# Mutations in a minibinder against aminobenzoyl-glutamate utilization protein A

The target was aminobenzoyl-glutamate utilization protein A from Enterobacteriaceae.

Target sequence: MESLNQFVNSLAPKLSHWRRDFHHYAESGWVEFRTATLVAEELHQLGYSLALGREVVNESSRMGLPDEFTLQREFERARQQGALAQWIAAFEGGFTGIVATLDTGRPGPVMAFRVDMDALDLSEEQDVSHRPYRDGFASCNAGMMHACGHDGHTAIGLGAGALPLNSSSPDYMASSN

Starting binder: MIYFFDDGIHVYTYSDDDKYYLESRDKNGGKFVLTLSLDDDDDVKLSASSDFSSVGKKKIFIF

Here is the predicted structure of the unmutated complex.
């Protein structure tokens, strides 16, 4: 019987692509418009039910929100960088949160995962000693960089979303629901 | 980073060196861990461990 580890390693090329893409298009907190649309689309394609934006982000509890000019500028920037049109409106105003739920129809535990999508407000090094720059995936968004590894966490979040729901079966390459 | 849910579910995201961890623990202490490792060529390797033998009733992701 193929192991859970054999299955997860089959996802490695896809997760590598996602990590580098999220790194290249790094987005700080409250302006993760592009990142959020890509996450929403992937989880939707996997059969998750989605709650987005104002449905899951409490407006009065938001801290460190950029001003309205910044929110509007970054919304348009994300659109120009390929944020998905079918999802982006839900995040307008900086409501860049997602709750995705999959009911399997099977008995067993509830599994929950929390993933932060935000980059930091930092300028990325542009030197060949810095691998993202050398390999062509350094952030193209001036002043926004994934220096805390949330690009990697977002990628493994999507990877965990794609996993079959039984750890001992290779037949779970696709959604079991 | 550690997050808590009402029904005793704990979730963890953390990293060290070239590894990134995503962990979920249920109310009984059973856990699922997915690890992303980067090698010297920045190639991704994944490993997973689970205390669960079933697909689980429900998966919830909060981004």
């Amino acid at each position: 019987m193929e192991s859970l580890n054999q299955f997860v390693n089959s996802l490695a090329p896809k997760l590598s692509h996602w990590r580098r893409d999220f790194h290249h298009y790094a987005e700080s907190g409250w302006v993760e418009f592009r990142t959020a649309t890509l996450v929403a689309e992937e989880l939707h394609q996997l059969g998750y039910s989605l709650a987005l934006g104002r449905e899951v982000v409490n407006e009065s509890s938001r801290m460190g929100l950029p001003d309205e000019f910044t929110l509007q500028r970054e919304f348009e920037r994300a659109r120009q960088q390929g944020a998905l049109a079918q999802w982006i409106a839900a995040f307008e105003g900086g409501f860049t949160g997602i709750v995705a739920t999959l009911d399997t129809g099977r008995p067993g535990p509830v599994m929950a995962f929390r993933v932060d999508m935000d980059a930091l407000d930092l300028s990325e090094e542009q030197d060949v000693s810095h691998r993202p720059y050398r390999d062509g995936f350094a952030s193209c968004n001036a002043g926004m960089m994934h220096a805390c590894g949330h690009d990697g966490h977002t990628a493994i979040g999507l990877g965990a979303g794609a996993l079959p729901l039984n750890s001992s079966s290779p037949d779970y390459m696709a959604s079991s629901n | 980073m550690i997050y808590f849910f009402d029904d005793g579910i704990h979730v963890y995201t953390y990293s060290d060196d070239d590894k990134y961890y995503l962990e979920s623990r249920d109310k009984n202490g059973g856990k699922f861990v997915l690890t992303l490792s980067l090698d010297d060529d920045d190639d991704v390797k994944l490993s997973a461990s689970s205390d669960f033998s079933s697909v689980g009733k429900k998966k919830i992701f909060i981004f």

All structures and binding outcomes here are computed predictions, with no measurements behind them.

## T13→D and L38→E

Against the starting design, this mutant was predicted to bind more weakly and could not be placed reliably. Binder T13 had grazed target R114, V115 and H153, while binder L38 had rested on target R19. Neither new acid could be singled out as the cause.

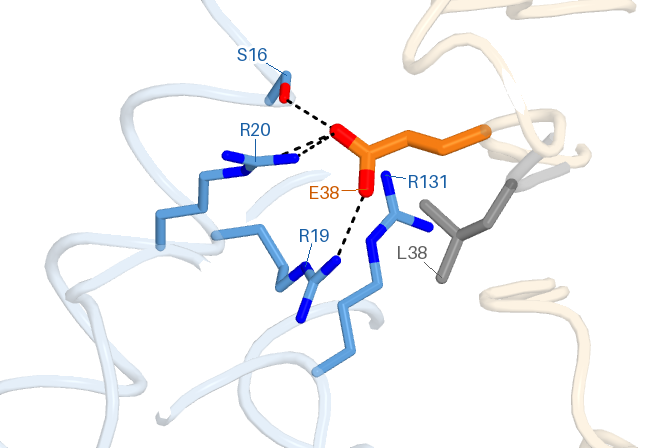
L38→E near target R19, R20 and R131, with the old side chain gray, the new one orange and target residues blue. These views use one predicted model apiece and draw its polar contacts as dashes; only those that persist from model to model count as bonds in the text.

## K57→R and K58→L

With these mutations, the binder was predicted to hold the target more tightly. Its last strand slipped by one residue: R57 took over K58's contacts with target T101, V110 and M111 and added a salt bridge to target D103. L58 paired with the target's L102 backbone and lay against M111, F113 and P164, a greasy patch plausibly suited to leucine. This became the working design.

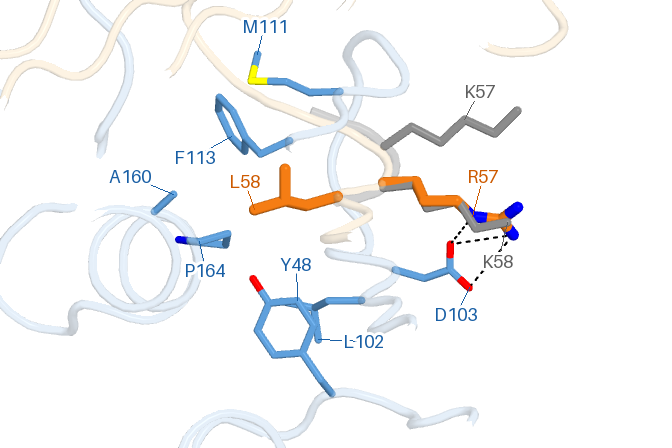
K57→R and K58→L among target L102, D103, M111, F113 and P164.

## V44→R and L58→F

Owing to these mutations, the modelled complex weakened. In the binder's fourth strand, R44 touched target A12 and S16 just as valine had. F58 reached target Y48, T104 and L163 but left F113, so the ring may have fitted less well despite its wider reach.

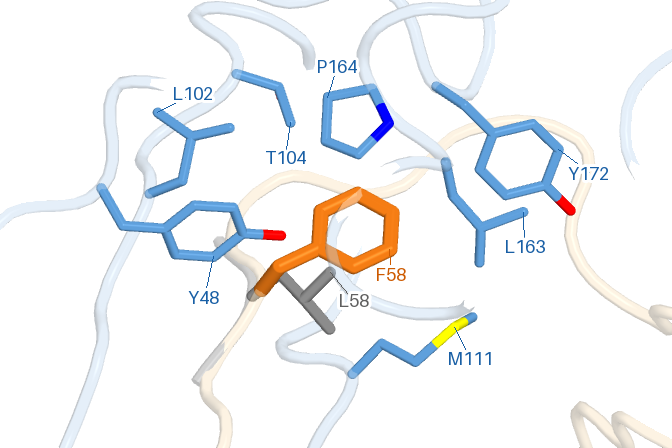
L58→F beside target Y48, M111, L163 and P164.

## Y14→L and L34→I

Introduced together, these mutations compromised the predicted affinity. Binder position 14 kept its backbone hydrogen bond to target H153. In the third strand, L34 had touched target V8, I156 and A160, whereas I34 retained only A160, perhaps because isoleucine branches closer to the backbone.

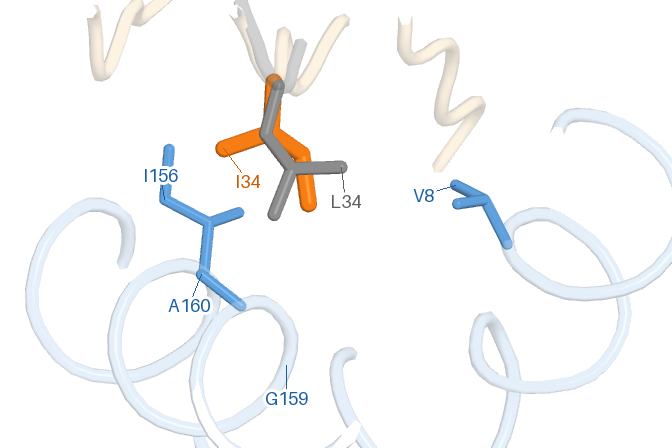
L34→I facing target V8, I156 and A160.

## L38→Q and L58→P

Compared with the working design, predicted binding was far weaker, and no dependable pose emerged. Proline lacks an amide hydrogen and probably disrupted the pairing of binder position 58 with target L102, although replacing binder L38 beside target R19 may also have mattered.

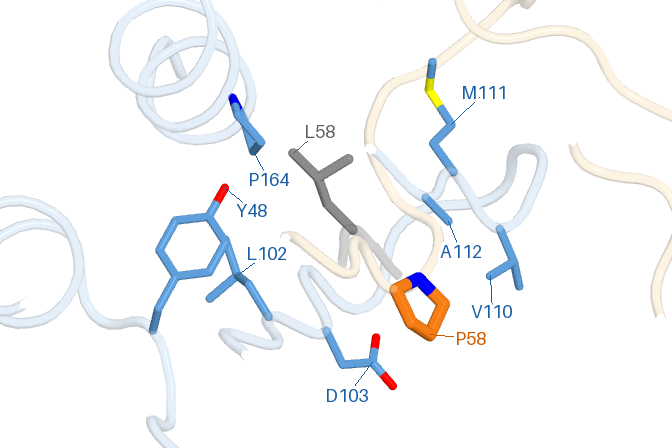
L58→P near target L102, M111 and P164.

## F32→Y and I60→L

This mutant was expected to bind about as well as the working design, which was retained. Binder Y32 kept target M111, F113 and L163 and added L4. Binder L60 kept target Y48 and the pairing with A100, adding L43 and F113. These conservative exchanges widened the contacts without evident benefit.

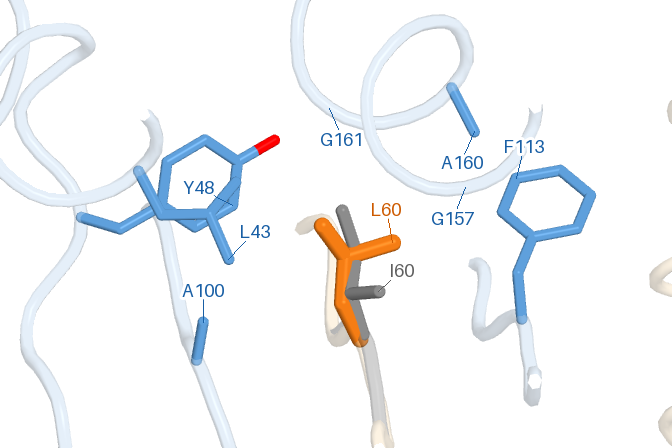
I60→L among target L43, Y48, A100 and F113.

## L34→I and D51→G

With this pair, the modelled complex weakened greatly. Binder I34 traded target V8 for F113 while keeping I156 and A160. Binder loop position 51 had no lasting target contact in either form, though glycine may have loosened the loop. Both I34 mutants lost V8 and fared worse, but neither isolated that mutation.

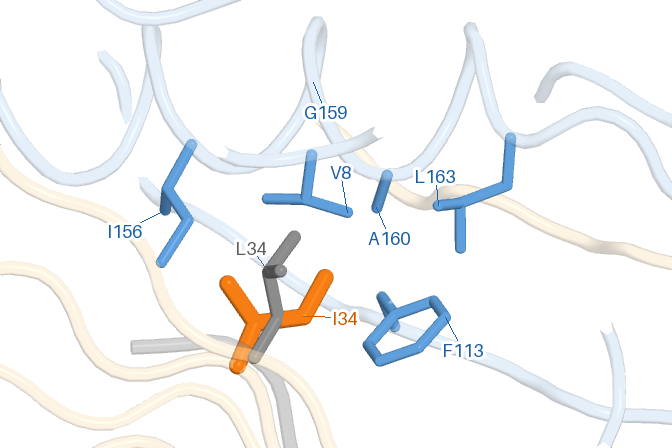
L34→I near target V8, F113, I156 and A160.

## Y21→I and I60→E

These mutations gave an improved predicted affinity and were carried forward. Binder Y21 had only brushed target H153, and I21 made no persistent contact. Binder E60 kept the pairing with target A100, exchanging packing on Y48 for a hydrogen bond to the G161 backbone. An acid in such nonpolar surroundings is usually costly, so the contacts did not clearly explain the gain.

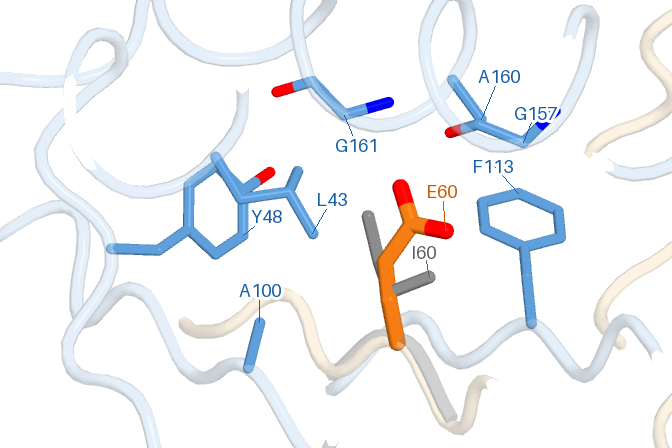
I60→E near target Y48, A100 and G161.

## I9→A, L22→M and K59→Q

Relative to the working design, this mutant was predicted to be far weaker. Binder A9 lost target V110, and binder M22 lost target V115 while keeping F113 and I156. Binder position 59 switched its backbone partners from target M111 and F113 to L102. Both thinner packing and the displaced strand could have contributed.

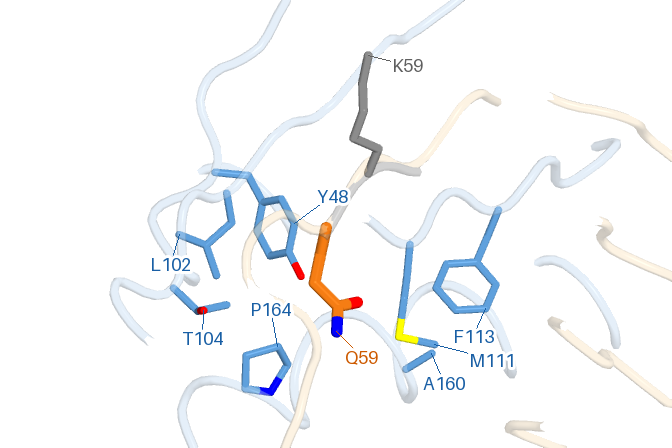
K59→Q near target L102, M111, F113 and P164.

## L38→F and V55→E

Carrying these mutations, the binder was predicted to hold the target much more loosely, in no trustworthy pose. Binder loop residue V55 had leaned on target M111, an unlikely partner for glutamate. Binder L38, next to target R19, had now been replaced in three poorer mutants, though never alone.

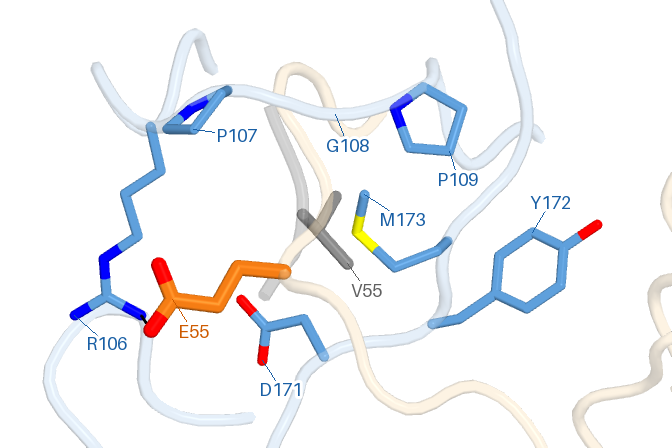
V55→E near target R106, P109 and Y172.

## L22→H and F52→A

Following these mutations, the modelled complex weakened sharply and its arrangement became uncertain. Binder L22 had nestled against target F113, V115 and I156, and binder F52 had covered target P109 and M111. A polar ring and a small methyl group were presumably poor substitutes on these hydrophobic surfaces.

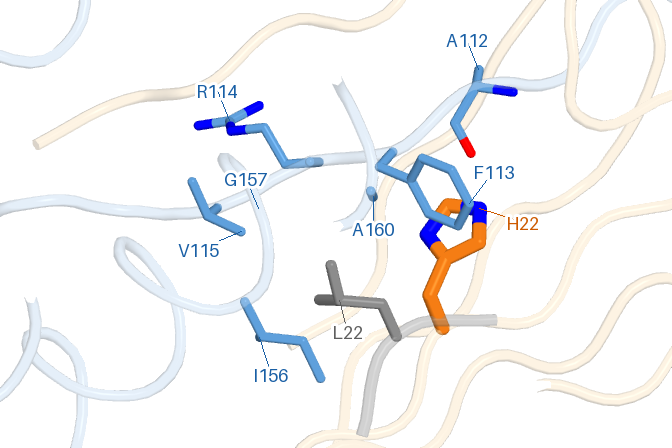
L22→H, with the mutant laid onto the earlier pose, beside target F113, V115 and I156.

## Y20→F, E23→R and L46→Y

This combination severely compromised the predicted affinity, and the binder shifted on the target. Its F20 kept target G149, G152 and H153 and added R19, while its R23 made no stable contact. Binder L46 had spanned target V8, N9, L11, A12 and L15, but Y46 touched only L4 and V8, suggesting that the ring fitted poorly along this helix.

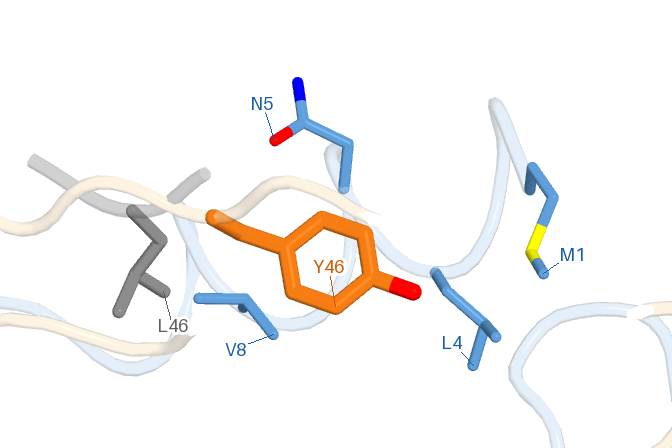
L46→Y, with the old binder laid onto the new pose, near target L4, N5 and V8.

## D26→R and A48→M

Against the working design, predicted binding was much weaker, again with a displaced pose. Binder R26 lost the aspartate's contact with target P109. Binder M48 kept target L4 and paired with Y172, but gave up V8 and the backbone hydrogen bond to N5. Methionine may have been too long for alanine's place.

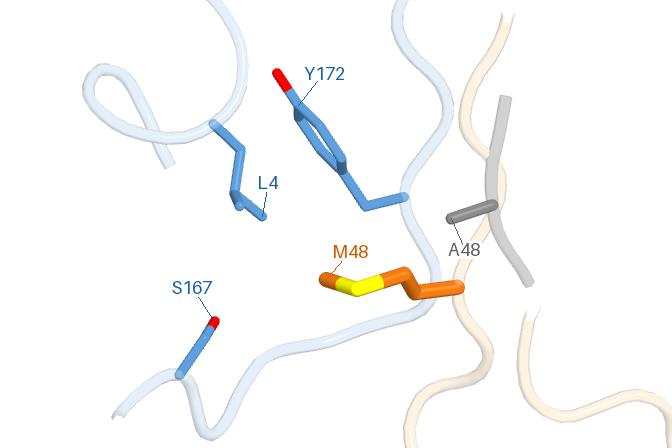
A48→M, with the old binder laid onto the new pose, near target L4, S167 and Y172.

## F61→L and F63→Y

This mutant was expected to bind more loosely. The binder's F61 and F63 had paired with the target strand running from F113 to M117, both packing against R114. L61 and Y63 paired instead with target A100 and I98, much as in the starting design. Tyrosine's added hydrogen bonds to the target's T154 and L158 backbone apparently did not offset this rearrangement.

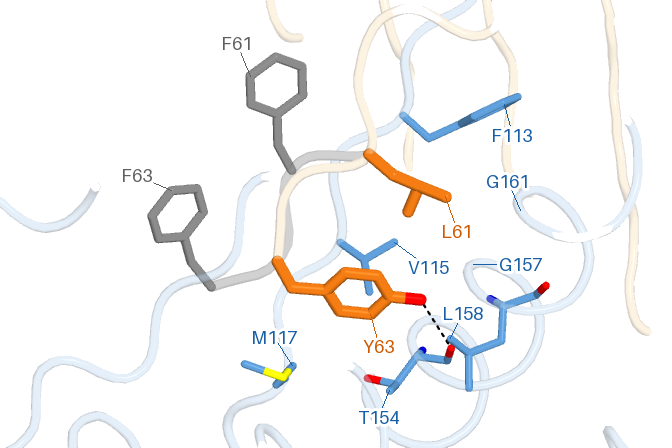
F61→L and F63→Y among target F113, V115, M117, T154 and L158.

## F32→L, K59→E and E60→I

Owing to these mutations, the modelled complex strengthened, and the mutant became the working design. Binder L32 preserved the contacts with target M111, F113 and L163, and binder E59 kept the pairing with target M111 and F113. Restoring binder I60 recovered packing on target Y48, while binder S24 and D26 gained target M111. Since mutants that installed and removed E60 both improved, the accompanying mutations probably mattered.

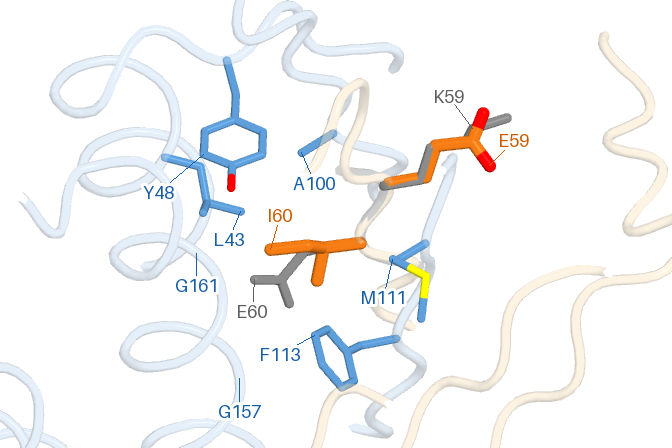
E60→I and K59→E near target Y48, A100, M111 and F113.

## I2→R, K19→F and E59→K

Introduced into the binder, these mutations lowered the predicted affinity. Its positions 2 and 19 had no lasting target contacts before or after, and its K59 retained the pairing with target M111 and F113. Binder S15 lost a hydrogen bond to target H153, but the mutated residues' own contacts offered no explanation.

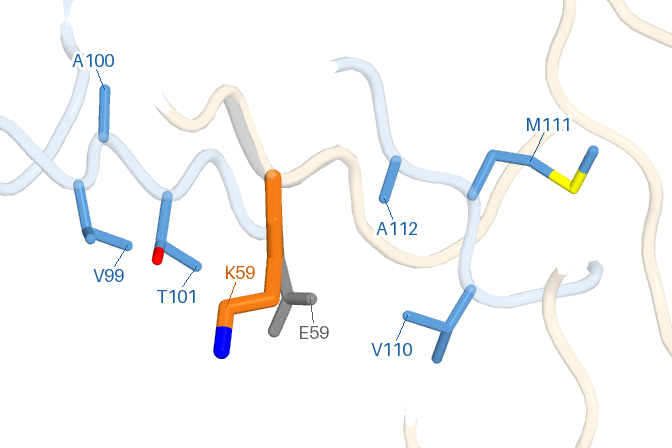
E59→K near target V99, T101, V110 and M111.

## L22→Y, L36→F and L46→Y

Compared with the working design, this mutant was predicted to be weaker. Binder Y22 gained a hydrogen bond to target H153 but lost V115, and binder F36 traded target L15 for G152. Binder Y46 turned toward target I156, G159 and A160, abandoning N9, L11 and A12. Three rings may have crowded a surface that accommodated leucines.

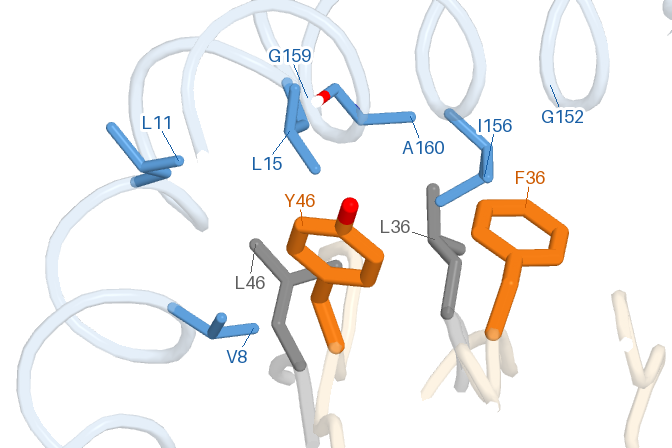
L46→Y and L36→F among target V8, L15, I156 and A160.

## The final design and the target's preferences

The best design carried Y21→I, F32→L, K57→R, K58→L and K59→E. It was predicted to bind far better than the starting design, with a confidently modelled interface.

Final binder: MIYFFDDGIHVYTYSDDDKYILESRDKNGGKLVLTLSLDDDDDVKLSASSDFSSVGRLEIFIF

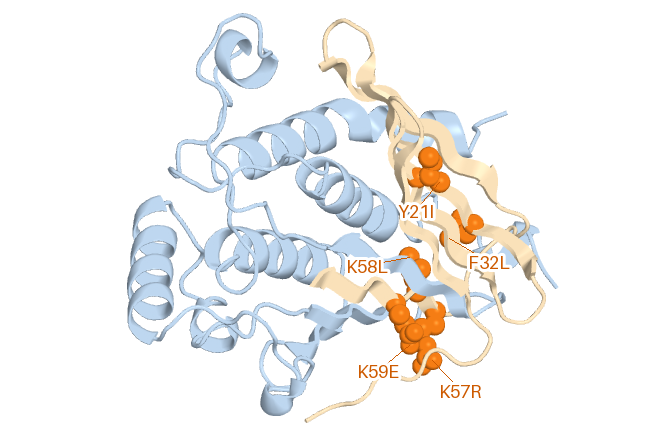
The final complex, with the target pale blue, the binder pale orange and side chains differing from the start as orange spheres.

The predictions favored a binder whose last strand, residues 57–63, paired with target I98–L102 and P109–M117. Its preferred form had arginine at 57 near target D103, leucine at 58 against target F113 and P164, and phenylalanines at 61 and 63. Position 60 tolerated several side chains, and glutamate at 59 appeared in the best design without a clear structural reason.

Elsewhere, the models favored binder leucines at 22, 34, 36 and 46 against target F113, V115 and the helices bearing V8, L15 and I156. They also favored keeping binder L38 and D42 by target R19, a small residue at 48, and nonpolar side chains at 9, 32, 52 and 55. Proline in the pairing strand, bulkier replacements at 46 or 48, and polar replacements at 22 or 55 accompanied weaker predicted binding. Because every mutant combined mutations, these preferences remained inferences about individual positions.